How can a small protein cover a surface where aromatic and aliphatic side chains lie among arginines, glutamates and glutamines? Burying the oily groups pays, but burying polar ones without a partner costs. A largely helical site on a carboxymuconolactone decarboxylase-like domain-containing protein poses this problem to a 66-residue minibinder.

The target sequence: MTPDVPDRAALAQLAPRLARLAEETLFGDIWQRPTLSARERSLITLAILASLGWVQQLPWHIAFARQNGLSRDELEELFTHLAFYAGLPAAVTAVGYLPPREEVTPCR

The starting binder: SLGSYFGAPPNTPEYQRLMRAVELIEDNPDASLEEILAVLRREFPDQFDENFELAARDLYEYARRQ

Predicted structure:
């Protein structure tokens, strides 16, 4: 059995000060600053999560990056790039969280 | 679980719509992607854009693959 990473409500119960710092400072201030776009911040976040092996956070952050305008091809390129700085095993692991490549007409 | 959502701003519409997608996907294991997207389109009519649809599809495919 592997415990899940606590969600927002669970973290607020387990460690209320950490939860408040994450909500107010990281997410409410840093992520909101216009100097780097949400797209650019998603690239940085994914590179760090993949490089350090925090794979439980990858599916959500991949989806959030897509919402922020990053394509599957761009995410594949990000993980390919980091192979040469963080190692091939980290890159291969992260690529496994991407949706399948699609060569046919998109569902739209 | 689809993991932590602490890497995103928690009080923005962008966070809320993606968290709702996660909730719908996880709470309705028999629902199709089309059914989930229909609910999201109804709940977020002014914020249902192509990028959000792609994000929701990625989450759905990942969750159903597990």
């Amino acid at each position: 059995m592997t415990p899940d990473v606590p969600d927002r409500a669970a973290l607020a119960q387990l460690a209320p000060r950490l939860a408040r710092l994450a909500e107010e400072t990281l997410f409410g201030d840093i992520w909101q600053r216009p100097t780097l776009s949400a797209r650019e911040r998603s690239l940085i976040t994914l590179a760090i999560l993949a490089s350090l092996g925090w794979v439980q956070q990858l599916p959500w952050h991949i989806a959030f990056a897509r919402q922020n305008g990053l394509s599957r091809d761009e995410l594949e390129e990000l993980f390919t790039h980091l192979a040469f700085y963080a190692g091939l095993p980290a890159a291969v692991t992260a690529v496994g969280y991407l949706p399948p490549r699609e060569e046919v007409t998109p569902c739209r | 679980s689809l993991g932590s959502y602490f890497g995103a701003p928690p009080n923005t519409p962008e966070y809320q719509r993606l968290m709702r997608a996660v909730e719908l996907i996880e709470d309705n294991p028999d629902a199709s992607l089309e059914e989930i997207l229909a609910v999201l389109r109804r709940e977020f009519p002014d914020q249902f854009d192509e990028n959000f649809e792609l994000a929701a599809r990625d989450l759905y495919e990942y969750a159903r693959r597990q």

Every structure and effect here comes from computation, and none has been confirmed by experiment. Each candidate changes the binder and is compared with the parent sequence, the best design up to that point.

What does D58W do, given that Asp58, in the binder's third helix, forms a salt bridge with target Arg66 and touches target Pro99? Predicted binding is improved, and this candidate becomes the parent sequence. Trp58 lies against the target's Ile62, Arg66, Arg72, Leu75 and Pro99, while binder Asn51 gains a hydrogen bond to Arg66. Covering these nonpolar groups and arginine stems with a broad ring probably outweighs the lost charge pair.

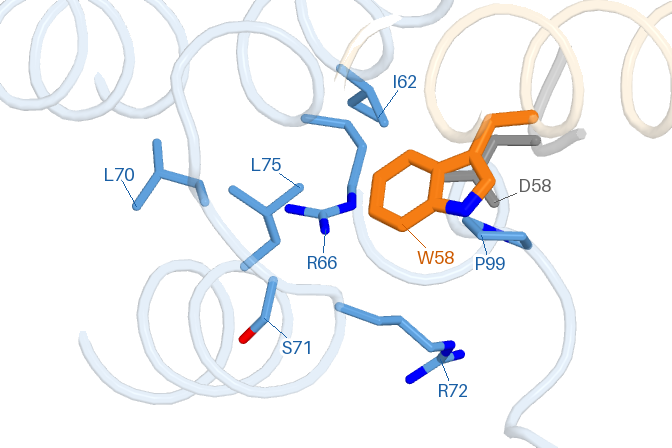
D58W near target Ile62, Arg66, Arg72, Leu75 and Pro99, with the old side chain gray, the new one orange and target residues blue. Throughout, dashed lines are the polar contacts of just the one model drawn; the description keeps to bonds found in a majority of the models.

In the first helix, binder Leu18 rests on target Trp60, Ala63 and Phe64. What follows from L18F? Predicted affinity is about the same, so the parent stays. The ring keeps those neighbors and adds target Gln67, but binder Arg17 loses its hydrogen bond to that glutamine, perhaps offsetting the gain.

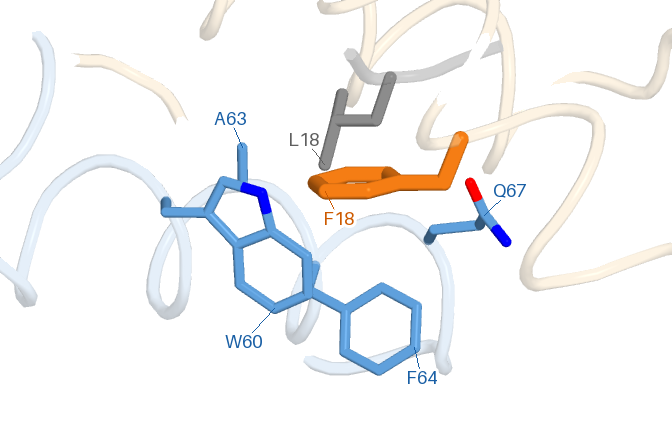
L18F beside target Trp60, Ala63, Phe64 and Gln67.

How does R65K fare, where binder Arg65 only grazes target Gly96, Tyr97 and Leu98? Predicted binding is essentially unchanged, and the change is not kept. Lysine still brushes Gly96 and Leu98, and either long cation seems adequate at this margin.

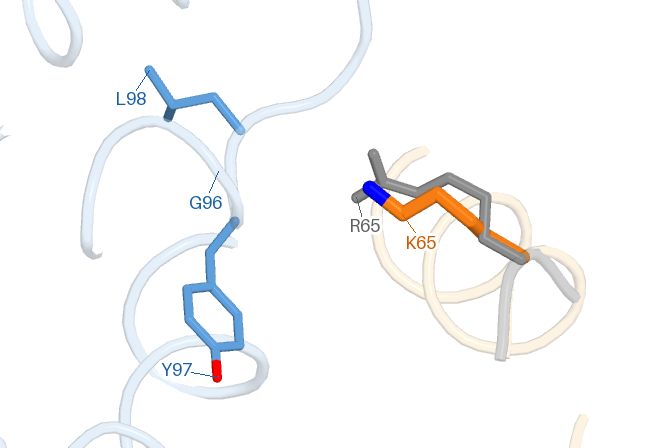
R65K with target Gly96, Tyr97 and Leu98.

Tyr5, in the binder's opening loop, contacts target Trp60. What is the effect of Y5D? It is computed to be roughly neutral, leaving the parent in place. Asp5 finds no lasting partner, and the binder shifts, bringing its Tyr15 to target Glu23 and its Met19 to target Arg8. These contacts may compensate for the missing ring.

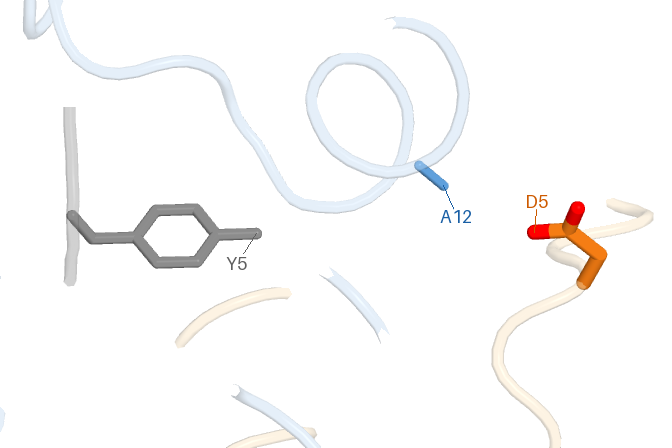
Y5D near target Ala12, with the old binder overlaid on the new pose.

What happens when F6M and L54F replace loop residue Phe6, which touches target Gln57, and third-helix Leu54, which touches target Arg66? The predicted effect is strongly negative, and both are dropped. The binder can no longer be placed reliably, so neither contacts nor blame can be assigned.

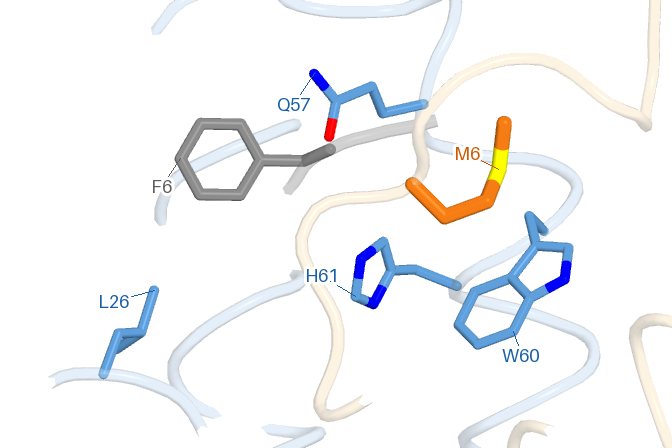
F6M among target Leu26, Gln57, Trp60 and His61.

Binder Tyr62, in the third helix, meets target Pro59 and Tyr97. How does Y62V compare? Predicted affinity is lower, and tyrosine stays. Valine retains only Pro59, apparently too short to span both rings.

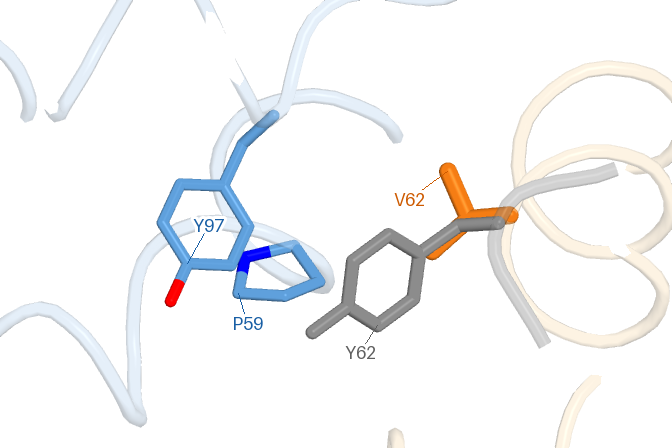
Y62V with target Pro59 and Tyr97.

What comes of N51L, at the third-helix asparagine that hydrogen-bonds to target Arg66 and leans on target Gln67? Predicted binding is sharply reduced, and the candidate is set aside. No dependable binding arrangement emerges. Leucine is similar in size but cannot accept a hydrogen bond, a plausible handicap beside these polar groups.

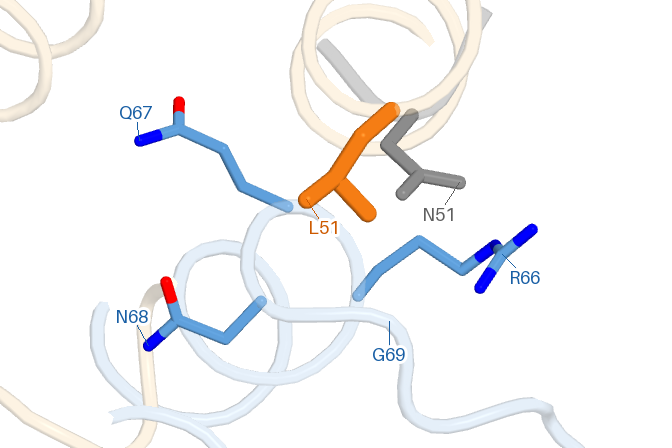
N51L superimposed on the parent's pose, near target Arg66, Gln67, Asn68 and Gly69.

In the binder's loop, Gly3 skims target Val5 and Asp7, and Tyr5 touches target Trp60. What do G3L and Y5L do together? The pair is computed to be unfavorable and is discarded. Neither leucine holds a steady contact. Since Y5D was tolerated, losing the tyrosine seems an incomplete explanation; lost glycine flexibility or exposed leucines could contribute.

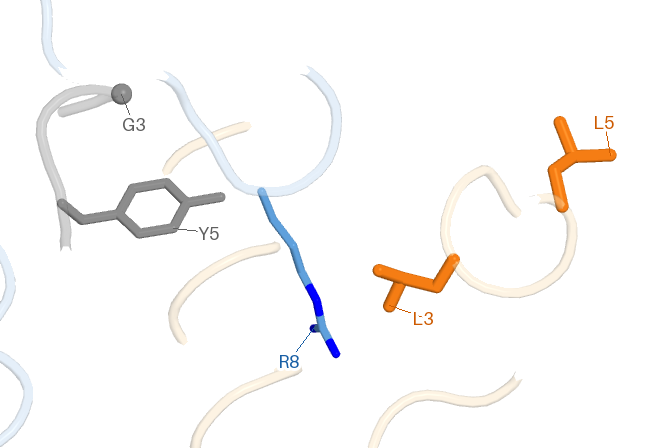
Y5L and G3L near target Arg8, with the old binder overlaid on the new pose.

How do F6L and A55L fare, when binder Phe6 touches target Gln57 and third-helix Ala55 nestles against target Ala63, Arg66 and Gln67? Predicted affinity is much lower, so the parent stands. The complex has no trustworthy geometry. Leucine may crowd the space that alanine occupies, but both candidates that replace Phe6 do badly, and the causes cannot be separated.

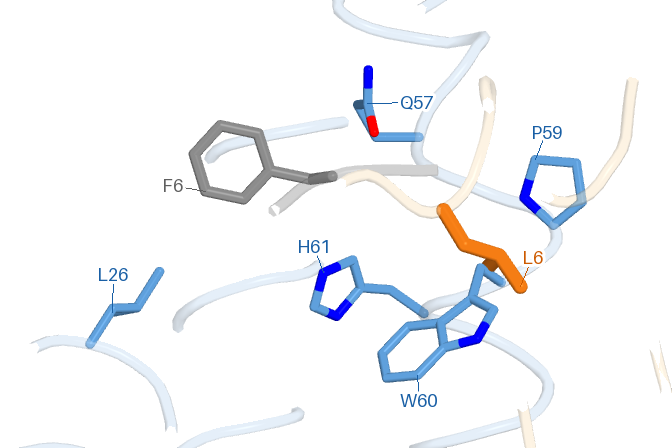
F6L superimposed on the parent's pose, among target Leu26, Gln57, Pro59, Trp60 and His61.

What does N51E make of binder Asn51's hydrogen bond to target Arg66 and its contact with target Gln67? The predicted effect is negative, and asparagine is retained. Glu51 forms a salt bridge with Arg66 and still touches Gln67, but binder Ala55 loses Arg66 and binder Arg17 loses its hydrogen bond to Gln67. Taken with N51L, this suggests that the position suits a short, neutral, polar side chain.

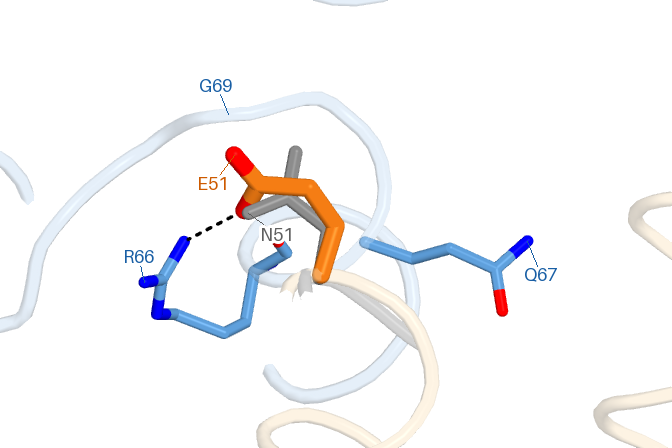
N51E beside target Arg66, Gln67 and Gly69.

Where does L18K lead, given binder Leu18's seat on target Trp60, Ala63 and Phe64? Predicted binding is greatly reduced, and lysine is not adopted. The binder's position becomes uncertain. Leucine and phenylalanine both serve here, so burying a charge on this hydrophobic patch is the likely cost.

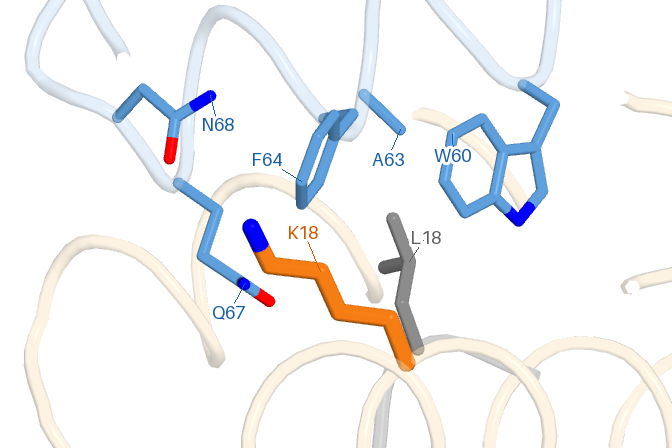
L18K superimposed on the parent's pose, near target Trp60, Ala63, Phe64, Gln67 and Asn68.

Binder Ser4 touches target Val5, while binder Tyr62 bridges target Pro59 and Tyr97. What results from S4R with Y62F? Predicted affinity hardly moves, and neither change is carried forward. Arg4 keeps Val5 and reaches target Gln56, and Phe62 keeps both of tyrosine's partners. Unless the two changes cancel, the ring at position 62 matters more than its hydroxyl.

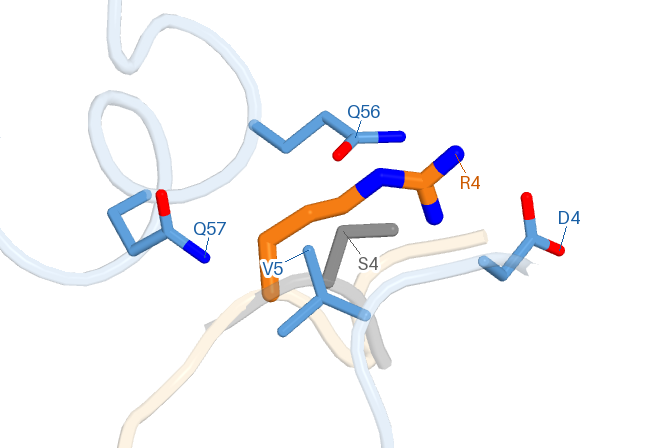
S4R with target Asp4, Val5, Gln56 and Gln57.

What about M19V, at a first-helix methionine that only brushes target Trp60? The predicted effect is negligible, and the parent remains. Valine makes no consistent contact, but there was probably little to lose in this pose.

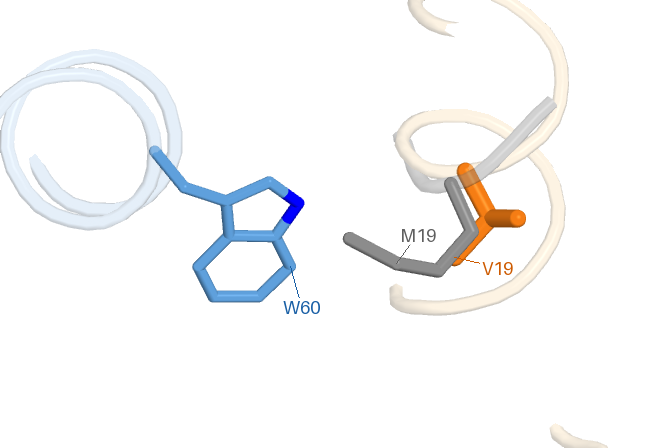
M19V next to target Trp60.

Binder Thr12, in a loop, has no regular partner, and binder Leu18 sits on target Trp60, Ala63 and Phe64. How does T12S with L18F turn out? The predicted effect is positive, and both enter the parent sequence. Ser12 touches target Gln32, and Phe18 adds target Gln67. The binder shifts, setting its Tyr15 against target Glu23 and its Met19 against target Arg8, though its Glu26 nears the like-charged target Asp7. L18F alone was neutral, so the gain seems to need serine, alone or in combination. A similar shift brought Y5D no benefit, so the contacts leave the reason unclear.

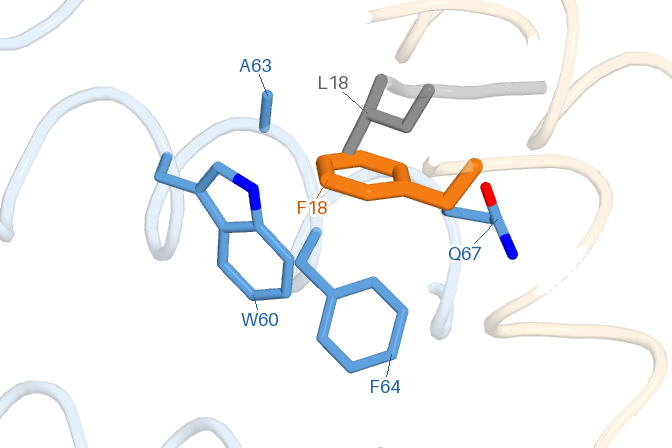
L18F, made together with T12S, beside target Trp60, Ala63, Phe64 and Gln67.

Binder Trp58 now covers target Ile62, Ala63, Arg66, Arg72, Leu75 and Pro99. What does W58D do in this setting? It is computed to be highly unfavorable, and tryptophan stays. Aspartate restores the salt bridge with Arg66 but gives up Ile62, Arg72 and Leu75, and binder Asn51 loses its hydrogen bond to Arg66. Broad coverage again appears to be worth more than the charge pair.

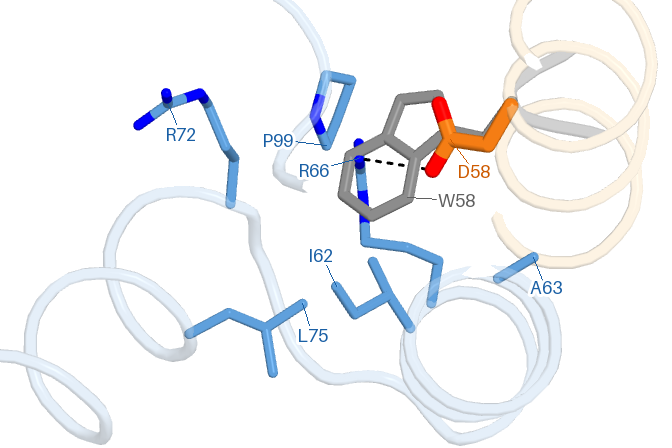
W58D among target Ile62, Ala63, Arg66, Arg72, Leu75 and Pro99.

How do F18A and L54R fare, with binder Phe18 against target Trp60, Ala63, Phe64 and Gln67, and binder Leu54 against target Arg66? Predicted affinity is far lower, and both are rejected. No credible placement is found. Alanine could leave the hydrophobic patch uncovered, and arginine could repel Arg66; either or both may be responsible.

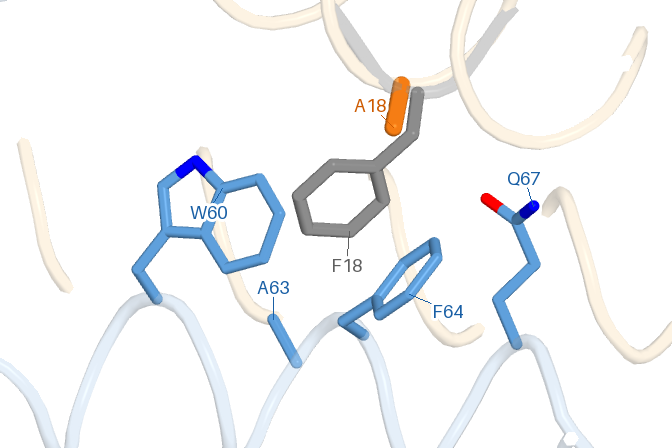
F18A superimposed on the parent's pose, with target Trp60, Ala63, Phe64 and Gln67.

The backbone of first-helix Glu14 hydrogen-bonds to target Gln67, and binder Leu54 touches target Arg66. What follows from E14K with L54F? The predicted effect is severely negative, so the parent is kept. The binder's location is again unresolved. Lysine could in principle make the same backbone bond, and every candidate that replaces Leu54 does badly, which casts suspicion on that position, though it is never changed alone.

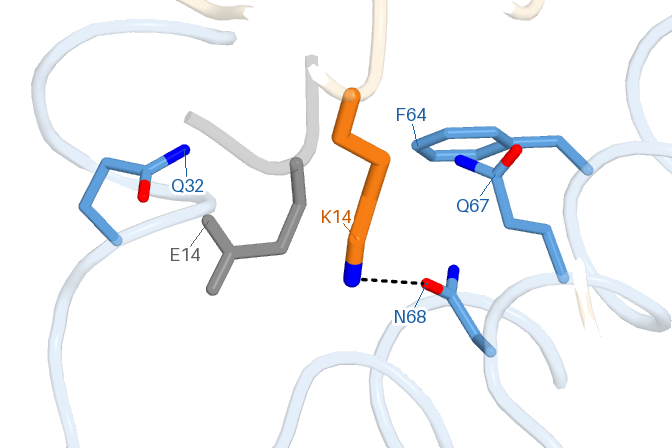
E14K near target Gln32, Phe64, Gln67 and Asn68.

What is the effect of L59W, where third-helix Leu59 contacts target Ala63? Predicted affinity is higher, and this candidate becomes the parent sequence. The new tryptophan lies against target Pro59 and Trp60, whose rings probably reward a wide aromatic face. Elsewhere, binder Ser12 moves from target Gln32 to Phe27, and binder Gln16 gains hydrogen bonds to target Arg8 and Glu23, which may also help.

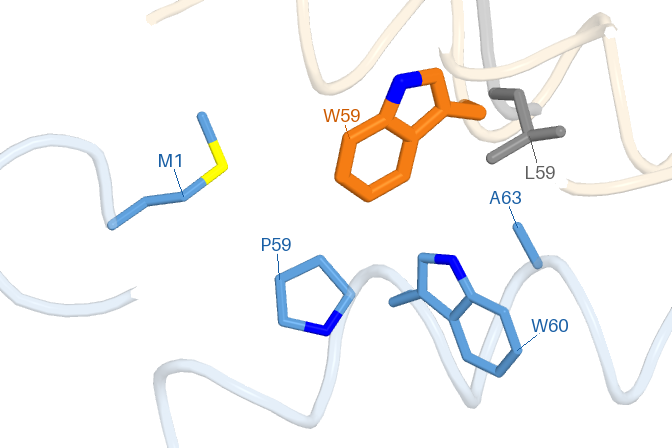
L59W with target Met1, Pro59, Trp60 and Ala63.

That candidate is the best overall. It carries T12S, L18F, D58W and L59W, and its predicted binding is far better than the starting binder's, with a confidently modelled interface.

Its sequence: SLGSYFGAPPNSPEYQRFMRAVELIEDNPDASLEEILAVLRREFPDQFDENFELAARWWYEYARRQ

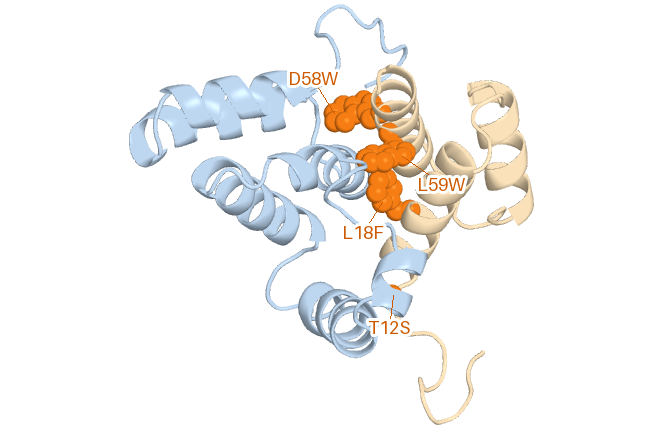
The final complex, with the target pale blue, the binder pale orange and side chains that differ from the start shown as orange spheres.

What, then, does this target want? The predictions favor hydrophobic and aromatic coverage of its helix running from Pro59 to Gln67. On the binder, that means tryptophan at 58 for the surface around target Ile62, Arg66 and Leu75, tryptophan at 59 for target Pro59 and Trp60, an aromatic ring at 62 to reach target Tyr97, and phenylalanine or leucine at 18 for target Trp60 and Phe64. They favor asparagine at 51 beside target Arg66. Keeping binder Phe6, Leu54 and Ala55 is prudent, and Ser12 accompanies a gain, although all four are tested only in paired changes.

The predictions disfavor lysine at binder position 18, valine at 62, leucine or glutamate at 51, and paired leucines at 3 and 5. At both 51 and 58, a salt bridge to target Arg66 is a poor trade for a side chain that fits its surroundings.